The target was the mitochondrial H protein of the glycine cleavage system: MALRMWASSAANALGVSCAPKSHLLPALSLSRCFSTVLDGLKYASSHEWVKHGGSVATIGITDHAQGHLGDVVFAELPEGGAVSAGKPFASVESVKATSDVNSPISGEIVEVNTKLSDSPGLLNSSPYEEGWMVKVKPSNPAELESLMGSKEYTKFCEEEDAH

The starting binder was a nanobody: EVQLVESGGGLVKPGGSLRLSCAASGFTFRIRDMAWFRQAPGKEREFVSAINVFGSTDYADSVKGRFTISRDNAKNSLYLQMNSLRAEDTAVYYCAAGTRLLAYLGYRYWGQGTLVTVSS

Backbone model:
């Protein structure tokens, strides 16, 4: 499907080339890809998301992050234990690069998405739904206050892309 | 427009102190890793100190115990307190702001620099 051609010009463009400008020179710098930002989540400047409801928080990588990584071919997740804000808890390998994934918050892991071992591409196709990575019990609520809401994160992504 | 404007440089005697400031605008300051770099004439630019969004700091070995990095998110400002200055600290000091993609950190935004001269 045309996955990201929802720019202000008519939607529907080349699904492949989020980054490259195509044949429309003056509008080439306009994004053909629109990363999705969901309301109700908290976002880190390193492009992880947190869904906090009740006593458990779910952590994953954003649509923006998966788009820039490219196709994920391997994900290494922890078996359990603690995570600390700003420290790695997992790693992902895409066709373009390998990167650690840092936790946006501190807490104790209560669930790990073991589907990502066999289906790491869920990080690409379903970053906010089936592509969640870990669920944690937060240990420091003040850390959530320093994360961005959806409006601030959208502005941040625009700043990053506008340069 | 992103802007980083350094100030506080000047001439100081060995053993003296200076405090550098960097005023930031055009981006959300509190969510960015910030750093100081320096470049002496004829040398490559080198890392001095960094402070992340959580307030954790890192220092080059040559400045540990003498320099202190800090940030004030309410004032969109980064600081470098430099104590016990030496002639080898003479350099143009640059403020830098980081961008991240997951664990990858790169410094994309740079100020124009402020000159620090340590001389008798």
């Amino acid at each position: 499907m045309a996955l990201r051609m929802w720019a202000s010009s008519a939607a529907n463009a080349l699904g492949v080339s989020c980054a490259p400008k195509s044949h429309l020179l003056p509008a080439l710098s306009l994004s053909r890809c629109f990363s999705t930002v969901l309301d109700g989540l908290k976002y880190a400047s390193s492009h992880e998301w947190v869904k906090h409801g009740g006593s458990v928080a779910t952590i994953g990588i954003t649509d923006h992050a998966q788009g820039h990584l490219g196709d994920v071919v391997f994900a290494e997740l922890p078996e359990g234990g603690a995570v600390s804000a700003g420290k790695p808890f997992a790693s992902v390998e895409s066709v373009k690069a390998t990167s650690d994934v840092n936790s946006p918050i501190s807490g104790e892991i209560v669930e790990v998405n073991t589907k990502l071992s066999d289906s790491p591409g869920l990080l690409n196709s379903s970053p906010y739904e089936e592509g969640w990575m870990v669920k944690v019990k937060p240990s420091n609520p003040a850390e959530l206050e320093s994360l961005m809401g959806s409006k601030e994160y959208t502005k941040f992504c625009e700043e990053e892309d506008a340069h | 427009e992103v802007q980083l404007v350094e100030s506080g440089g000047g001439l100081v005697k060995p053993g003296g102190s200076l405090r550098l400031s960097c005023a930031a605008s055009g981006f959300t300051f509190r969510i960015r890793d910030m750093a100081w770099f320096r470049q002496a004439p004829g040398k490559e630019r080198e890392f001095v100190s960094a402070i992340n969004v959580f307030g954790s700091t890192d220092y080059a070995d040559s400045v540990k115990g003498r320099f202190t990095i800090s940030r004030d998110n309410a004032k969109n400002s980064l600081y470098l307190q430099m104590n016990s200055l030496r002639a080898e600290d003479t350099a143009v000091y640059y403020c830098a702001a980081g961008t991240r993609l997951l664990a990858y950190l790169g410094y994309r935004y740079w100020g124009q620099g402020t000159l620090v001269t340590v001389s008798s």

Residues are numbered sequentially along each chain, without an antibody numbering scheme. All structures and changes in binding described here were predicted by computation, and none was measured.

The nanobody met its site with three loops. In CDR1, Arg30 and Arg32 formed salt bridges with target Glu152 and Glu160, respectively, and Ile31 lay against target Met148 and Phe156. In CDR2, Phe54 covered target Ala85 and Gly86. In CDR3, Leu101 rested on target Ala65 and His68, while Leu102 and Ala103 made backbone hydrogen bonds to target Ser46 and Asp100. Each variant was compared with the parent sequence, meaning the best design up to that point.

Gly26Lys + Phe27Gly + Leu102Ile was far inferior by the score. Binder positions 26 and 27 had only grazed target Glu159, whereas Leu102 had nestled among target Glu48, Ile61, Leu69 and Ser99. The variant could not be placed reliably on the target. Isoleucine branches closer to the backbone and may have fitted poorly, but the three swaps cannot be judged separately.

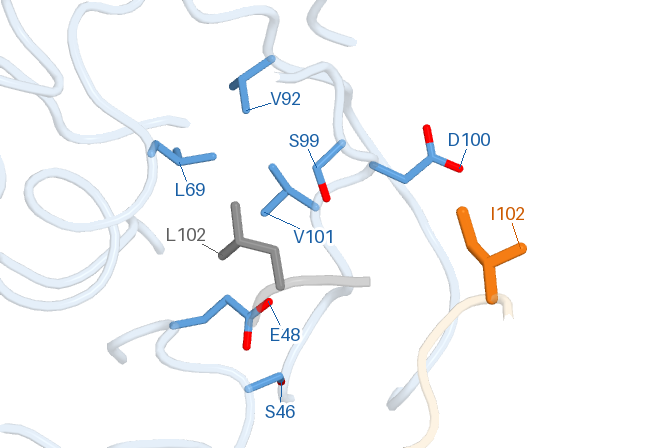
Leu102Ile is overlaid on the parent pose, with the old side chain gray, the new one orange, and target residues including Ser46, Glu48 and Leu69 blue. In every panel, a dashed line is a polar contact in that particular model; the text follows the consensus of the predictions, so the two can differ.

Ile31Asn alone also proved far inferior. The isoleucine had lain against target Met148 and Phe156 while its backbone bonded to target Ser45. No dependable complex emerged, and one inference is that, with these loop neighbours, a polar amide could not make up for the lost hydrophobic contact.

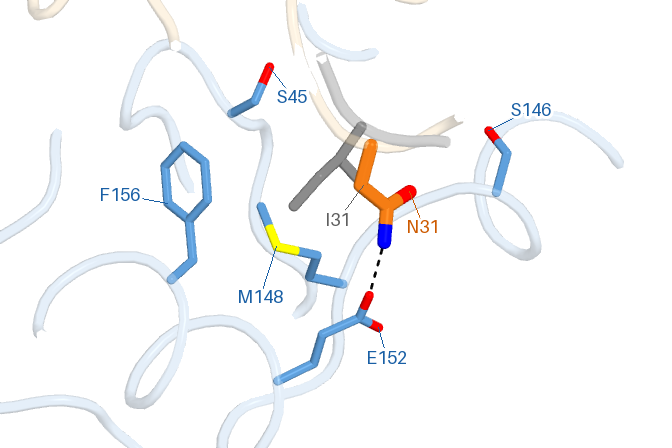
Ile31Asn is shown near target Ser45, Met148, Glu152 and Phe156.

By the score, Leu102Arg was greatly inferior to the parent sequence. Its binding geometry was uncertain, but a long, charged side chain probably suited the space beside target Ile61 and Leu69 badly, even with target Glu48 nearby.

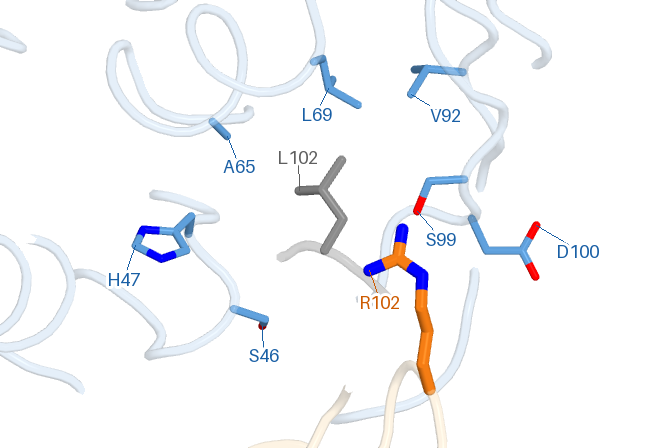
Leu102Arg is overlaid on the parent pose near target Ser46, Leu69 and Val92.

Ala103Thr gave a much inferior variant. The alanine had sat against target Asp100, with its backbone hydrogen-bonded to that residue and to target Ser99. Such a close approach may leave little room for a branched side chain, although there was no trustworthy structure to confirm this.

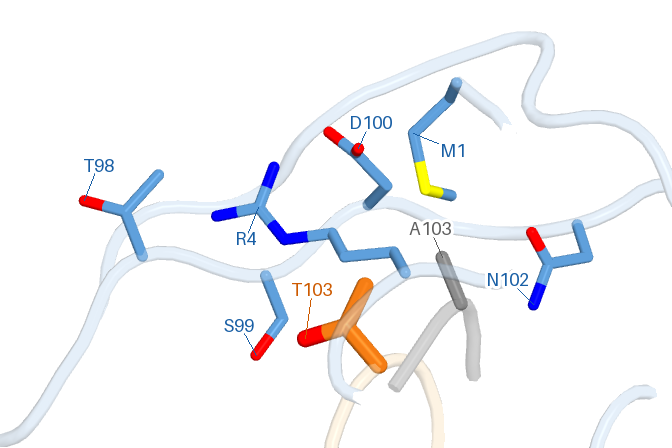
Ala103Thr appears beside target Thr98, Ser99, Asp100 and Asn102.

Arg100Ile was inferior by a wide margin. The arginine had leaned on target Ser46 without forming a salt bridge, and the variant had no well-defined placement. That modest contact does not explain so large a loss.

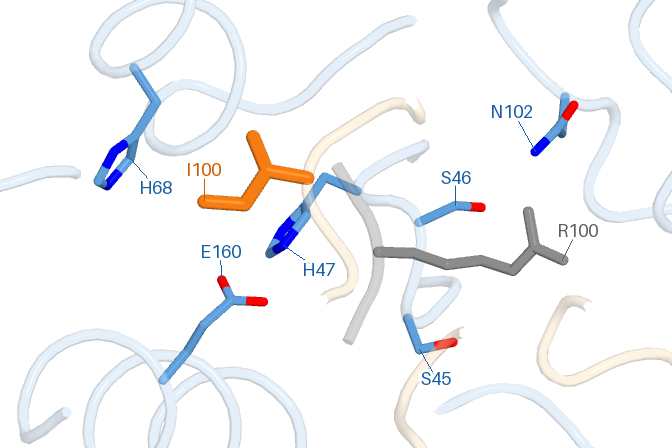
Arg100Ile is drawn with target Ser45, Ser46 and His47.

Gly26Ala + Arg100Asn + Leu102Lys was likewise far inferior by the score. It changed the binder side chain resting on target Ser46 and put a charge where leucine had met target Ile61 and Leu69. No reliable complex was predicted. The lysine is a reasonable suspect given Leu102Arg, but its effect was not isolated.

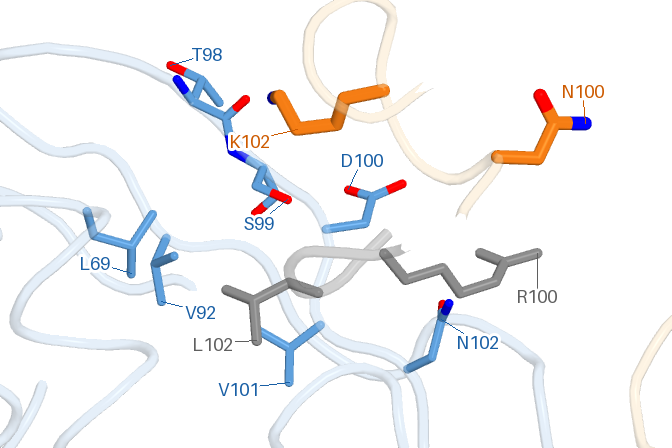
Leu102Lys and Arg100Asn are overlaid on the parent pose near target Leu69, Val92 and Ser99.

The single swap Phe27Arg left the design far inferior. Binder Phe27 had only brushed target Glu159, so its contacts offer little explanation, and the variant's position on the target was unresolved. An aromatic residue here often supports the fold of CDR1, and that support may have been lost.

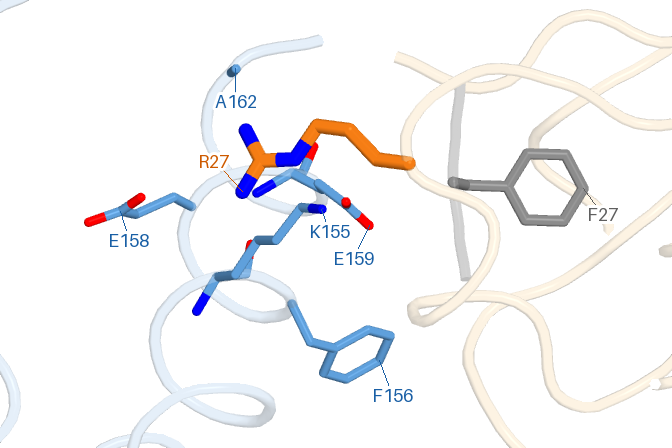
Phe27Arg is overlaid on the parent pose beside target Lys155, Phe156 and Glu159.

Arg30Ser + Arg32Tyr + Leu102Phe came out much inferior by the score. It removed the arginines that had paired with target Glu152 and Glu160, and placed a bulkier ring at the position facing target Ile61 and Leu69. With simultaneous swaps and no credible structure, the loss cannot be assigned to either loop.

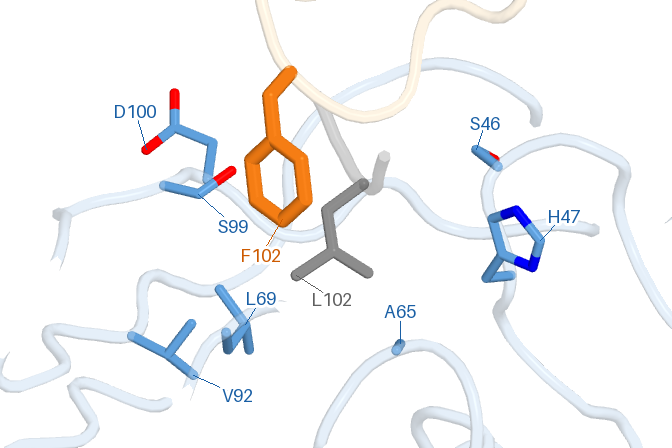
Leu102Phe is overlaid on the parent pose among target Ser46, Leu69 and Val92.

Phe54Tyr was superior by the score and entered the parent sequence. The ring still covered target Ala85 and Gly86 and now reached target Pro104. Elsewhere, binder Thr99 gained a hydrogen bond to target Glu160, binder Leu101 met target His47, and binder Tyr104 met target Ala97. The added hydroxyl made no evident hydrogen bond to the target, so the benefit may have come from a small resettling of the interface.

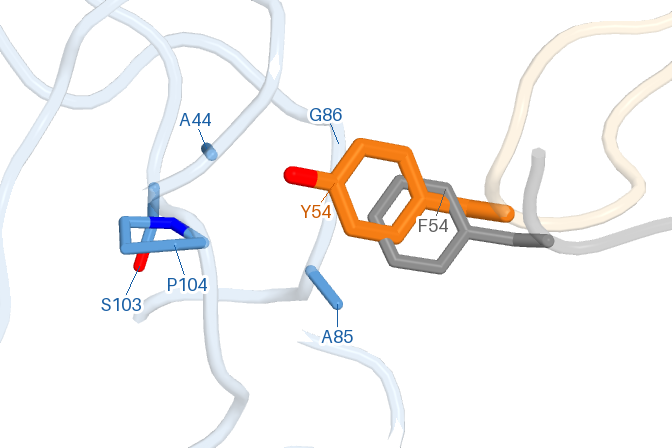
Phe54Tyr is shown against target Ala85, Gly86 and Pro104.

On this new parent sequence, Ile31Asn was again far inferior. Isoleucine had still been resting on target Met148 and Phe156, and its replacement yielded no convincing complex. The tyrosine in CDR2 evidently did not offset this change in CDR1.

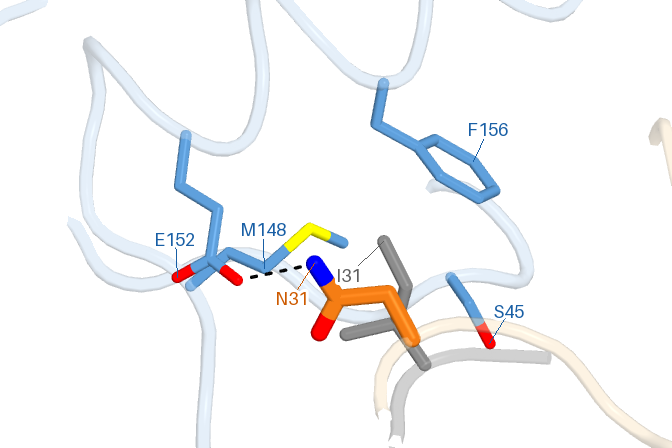
Ile31Asn appears with target Ser45, Met148, Glu152 and Phe156.

Leu101Asp + Tyr104Asn + Arg108Asp was greatly inferior by the score. In the parent sequence, Leu101 had contacted target His47, Ala65 and His68, Tyr104 had lain along target residues 97 to 99, and Arg108 had bonded to the backbone of target Ala162. The variant could not be positioned with confidence. Adding carboxylates near an already acidic surface plausibly hurt, though no single swap can be blamed.

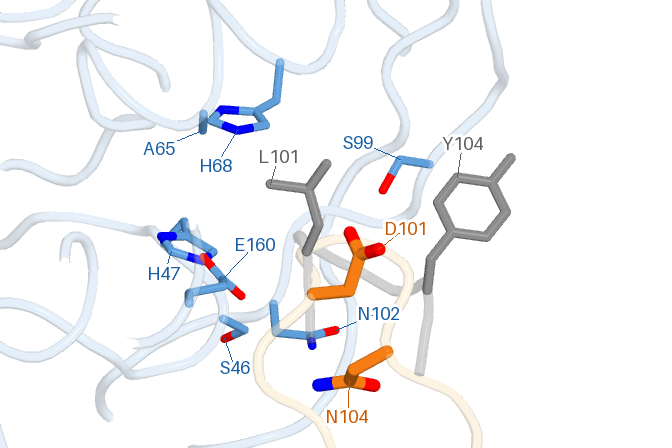
Leu101Asp and Tyr104Asn are drawn near target His47, Ala65, His68 and Ser99.

Taken alone, Tyr104Asn was superior and was carried forward. The tyrosine had lain against target Ala97, Thr98 and Ser99 and hydrogen-bonded to the Thr98 backbone. Asparagine merely skimmed the latter two, and binder Leu101 also lost its contact with target His47. These losses do not explain the gain, but they show that more contact need not mean better predicted binding. The result also points toward the aspartates as the previous variant's problem.

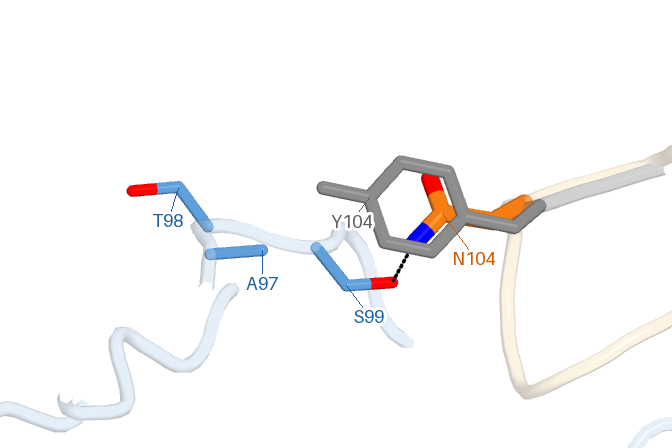
Tyr104Asn is shown beside target Ala97, Thr98 and Ser99.

With Tyr54 and Asn104 both in the binder, Ile31Asn remained far inferior by the score. Once more, no reliable arrangement replaced the one in which isoleucine met target Met148 and Phe156. Changes in the other two loops had not made the amide acceptable.

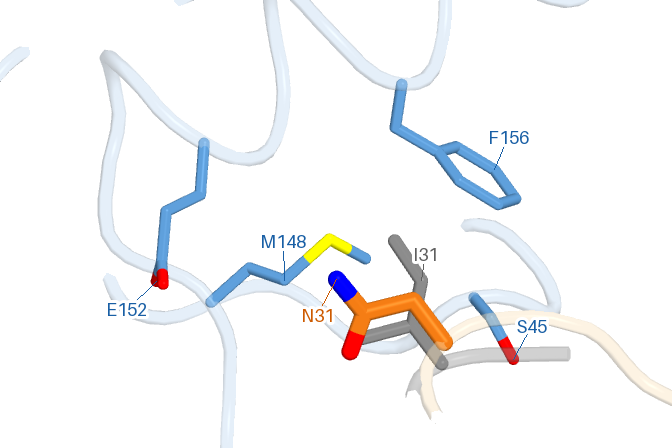
Ile31Asn is drawn among target Ser45, Met148, Glu152 and Phe156.

Arg30Tyr + Thr99Phe + Asn104Ser proved much inferior to the parent sequence. Binder Tyr30 hydrogen-bonded to target Glu152, but the arginine's salt bridge and its bond to the backbone of target Ser146 were gone. Binder Phe99 pressed on target Glu160, which threonine had only grazed in this parent, and binder Ser104 scarcely reached target Ser99. Losing the arginine's interactions is a plausible cause, although a nonpolar ring against a carboxylate could also have contributed.

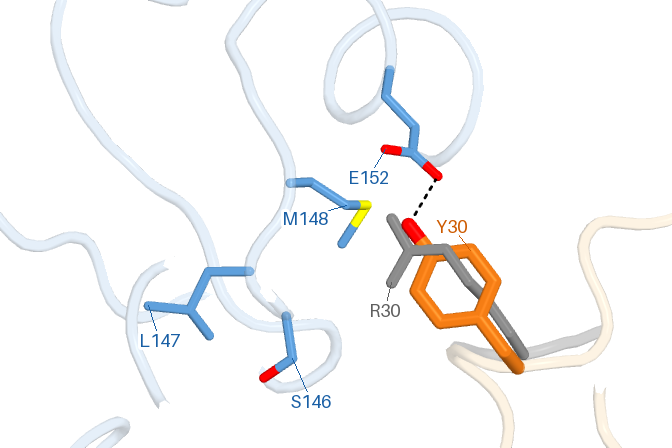
Arg30Tyr appears next to target Ser146, Met148 and Glu152.

By the score, Arg32Tyr + Arg100Ser + Leu101Ile was far inferior. Binder Arg32 had lain on target Phe156 and formed salt bridges with target Glu159 and Glu160. In CDR3, Arg100 had met target Ser46, and Leu101 had met target Ala65, His68 and Leu69. The variant gave no dependable structure, leaving it unclear which disturbance mattered most.

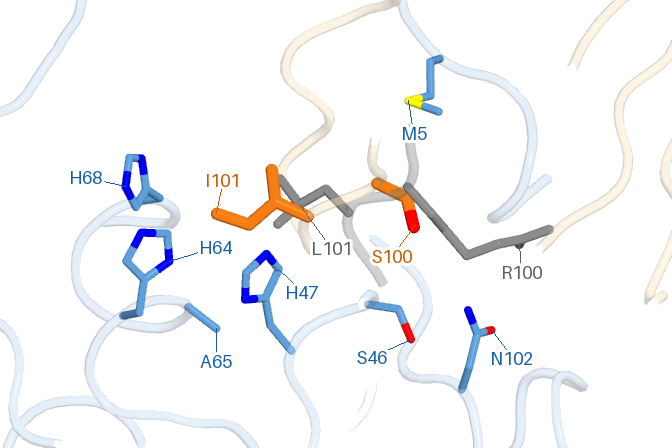
Leu101Ile and Arg100Ser are shown near target Ser46, His47, Ala65 and His68.

Thr28Ser + Ile31Asn + Arg32Tyr was superior by the score, and all three swaps were kept. Where binder Thr28 had only brushed target Glu152, Ser28 bonded to target Glu159 through both backbone and side chain. Binder Asn31 preserved the contacts with target Ser45, Met148 and Phe156 and added a hydrogen bond to target Glu152. Binder Tyr32 gave up the salt bridges but stayed on target Phe156 and hydrogen-bonded to target Glu159, while binder Thr99 also gained contact with Phe156. Since Ile31Asn alone had been far inferior on the same parent sequence, one or both neighbouring swaps probably let the loop seat the amide favourably.

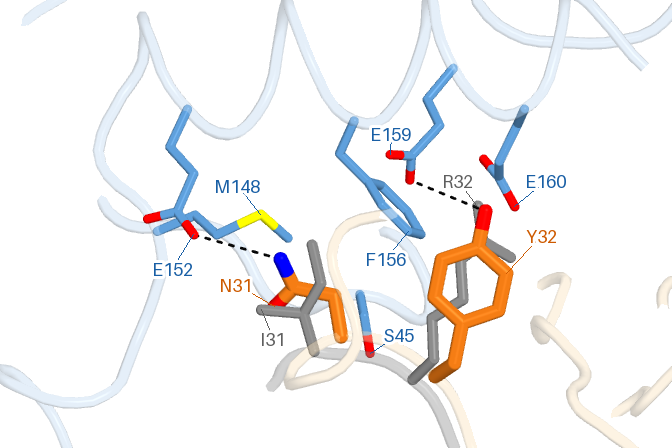
Ile31Asn and Arg32Tyr are drawn with target Met148, Glu152, Phe156 and Glu159.

That variant was the best overall, far superior to the start by the score and with a confidently predicted interface. It carried Thr28Ser + Ile31Asn + Arg32Tyr + Phe54Tyr + Tyr104Asn.

Its sequence was: EVQLVESGGGLVKPGGSLRLSCAASGFSFRNYDMAWFRQAPGKEREFVSAINVYGSTDYADSVKGRFTISRDNAKNSLYLQMNSLRAEDTAVYYCAAGTRLLANLGYRYWGQGTLVTVSS

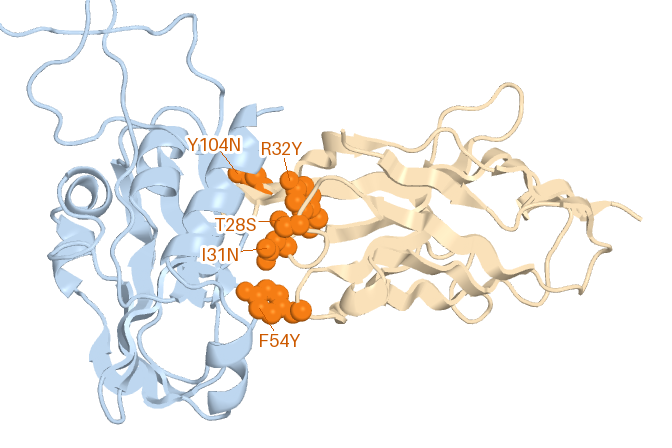
The whole final complex is shown with the target pale blue, the binder pale orange, and side chains that differ from the start as orange spheres.

For this target, the predictions favoured a CDR3 with leucine at 102 against target Ile61 and Leu69, a small alanine at 103 where the backbones meet, and arginine at 100 beside target Ser46. Leucine at 101, on target Ala65 and His68, also belonged to the best design, though it was never changed alone. Tyrosine was preferred to phenylalanine at binder position 54, and asparagine to tyrosine at 104.

In CDR1, they favoured covering target Met148 and Phe156 while offering polar partners to the nearby glutamates: binder Arg30 and Asn31 for target Glu152, and binder Ser28 and Tyr32 for target Glu159. Ser28, Asn31 and Tyr32 are best treated as a set. On the binder, the predictions argued against a positive charge at 102, threonine at 103, isoleucine at 100, loss of the aromatic ring at 27, and asparagine at 31 without its accompanying swaps.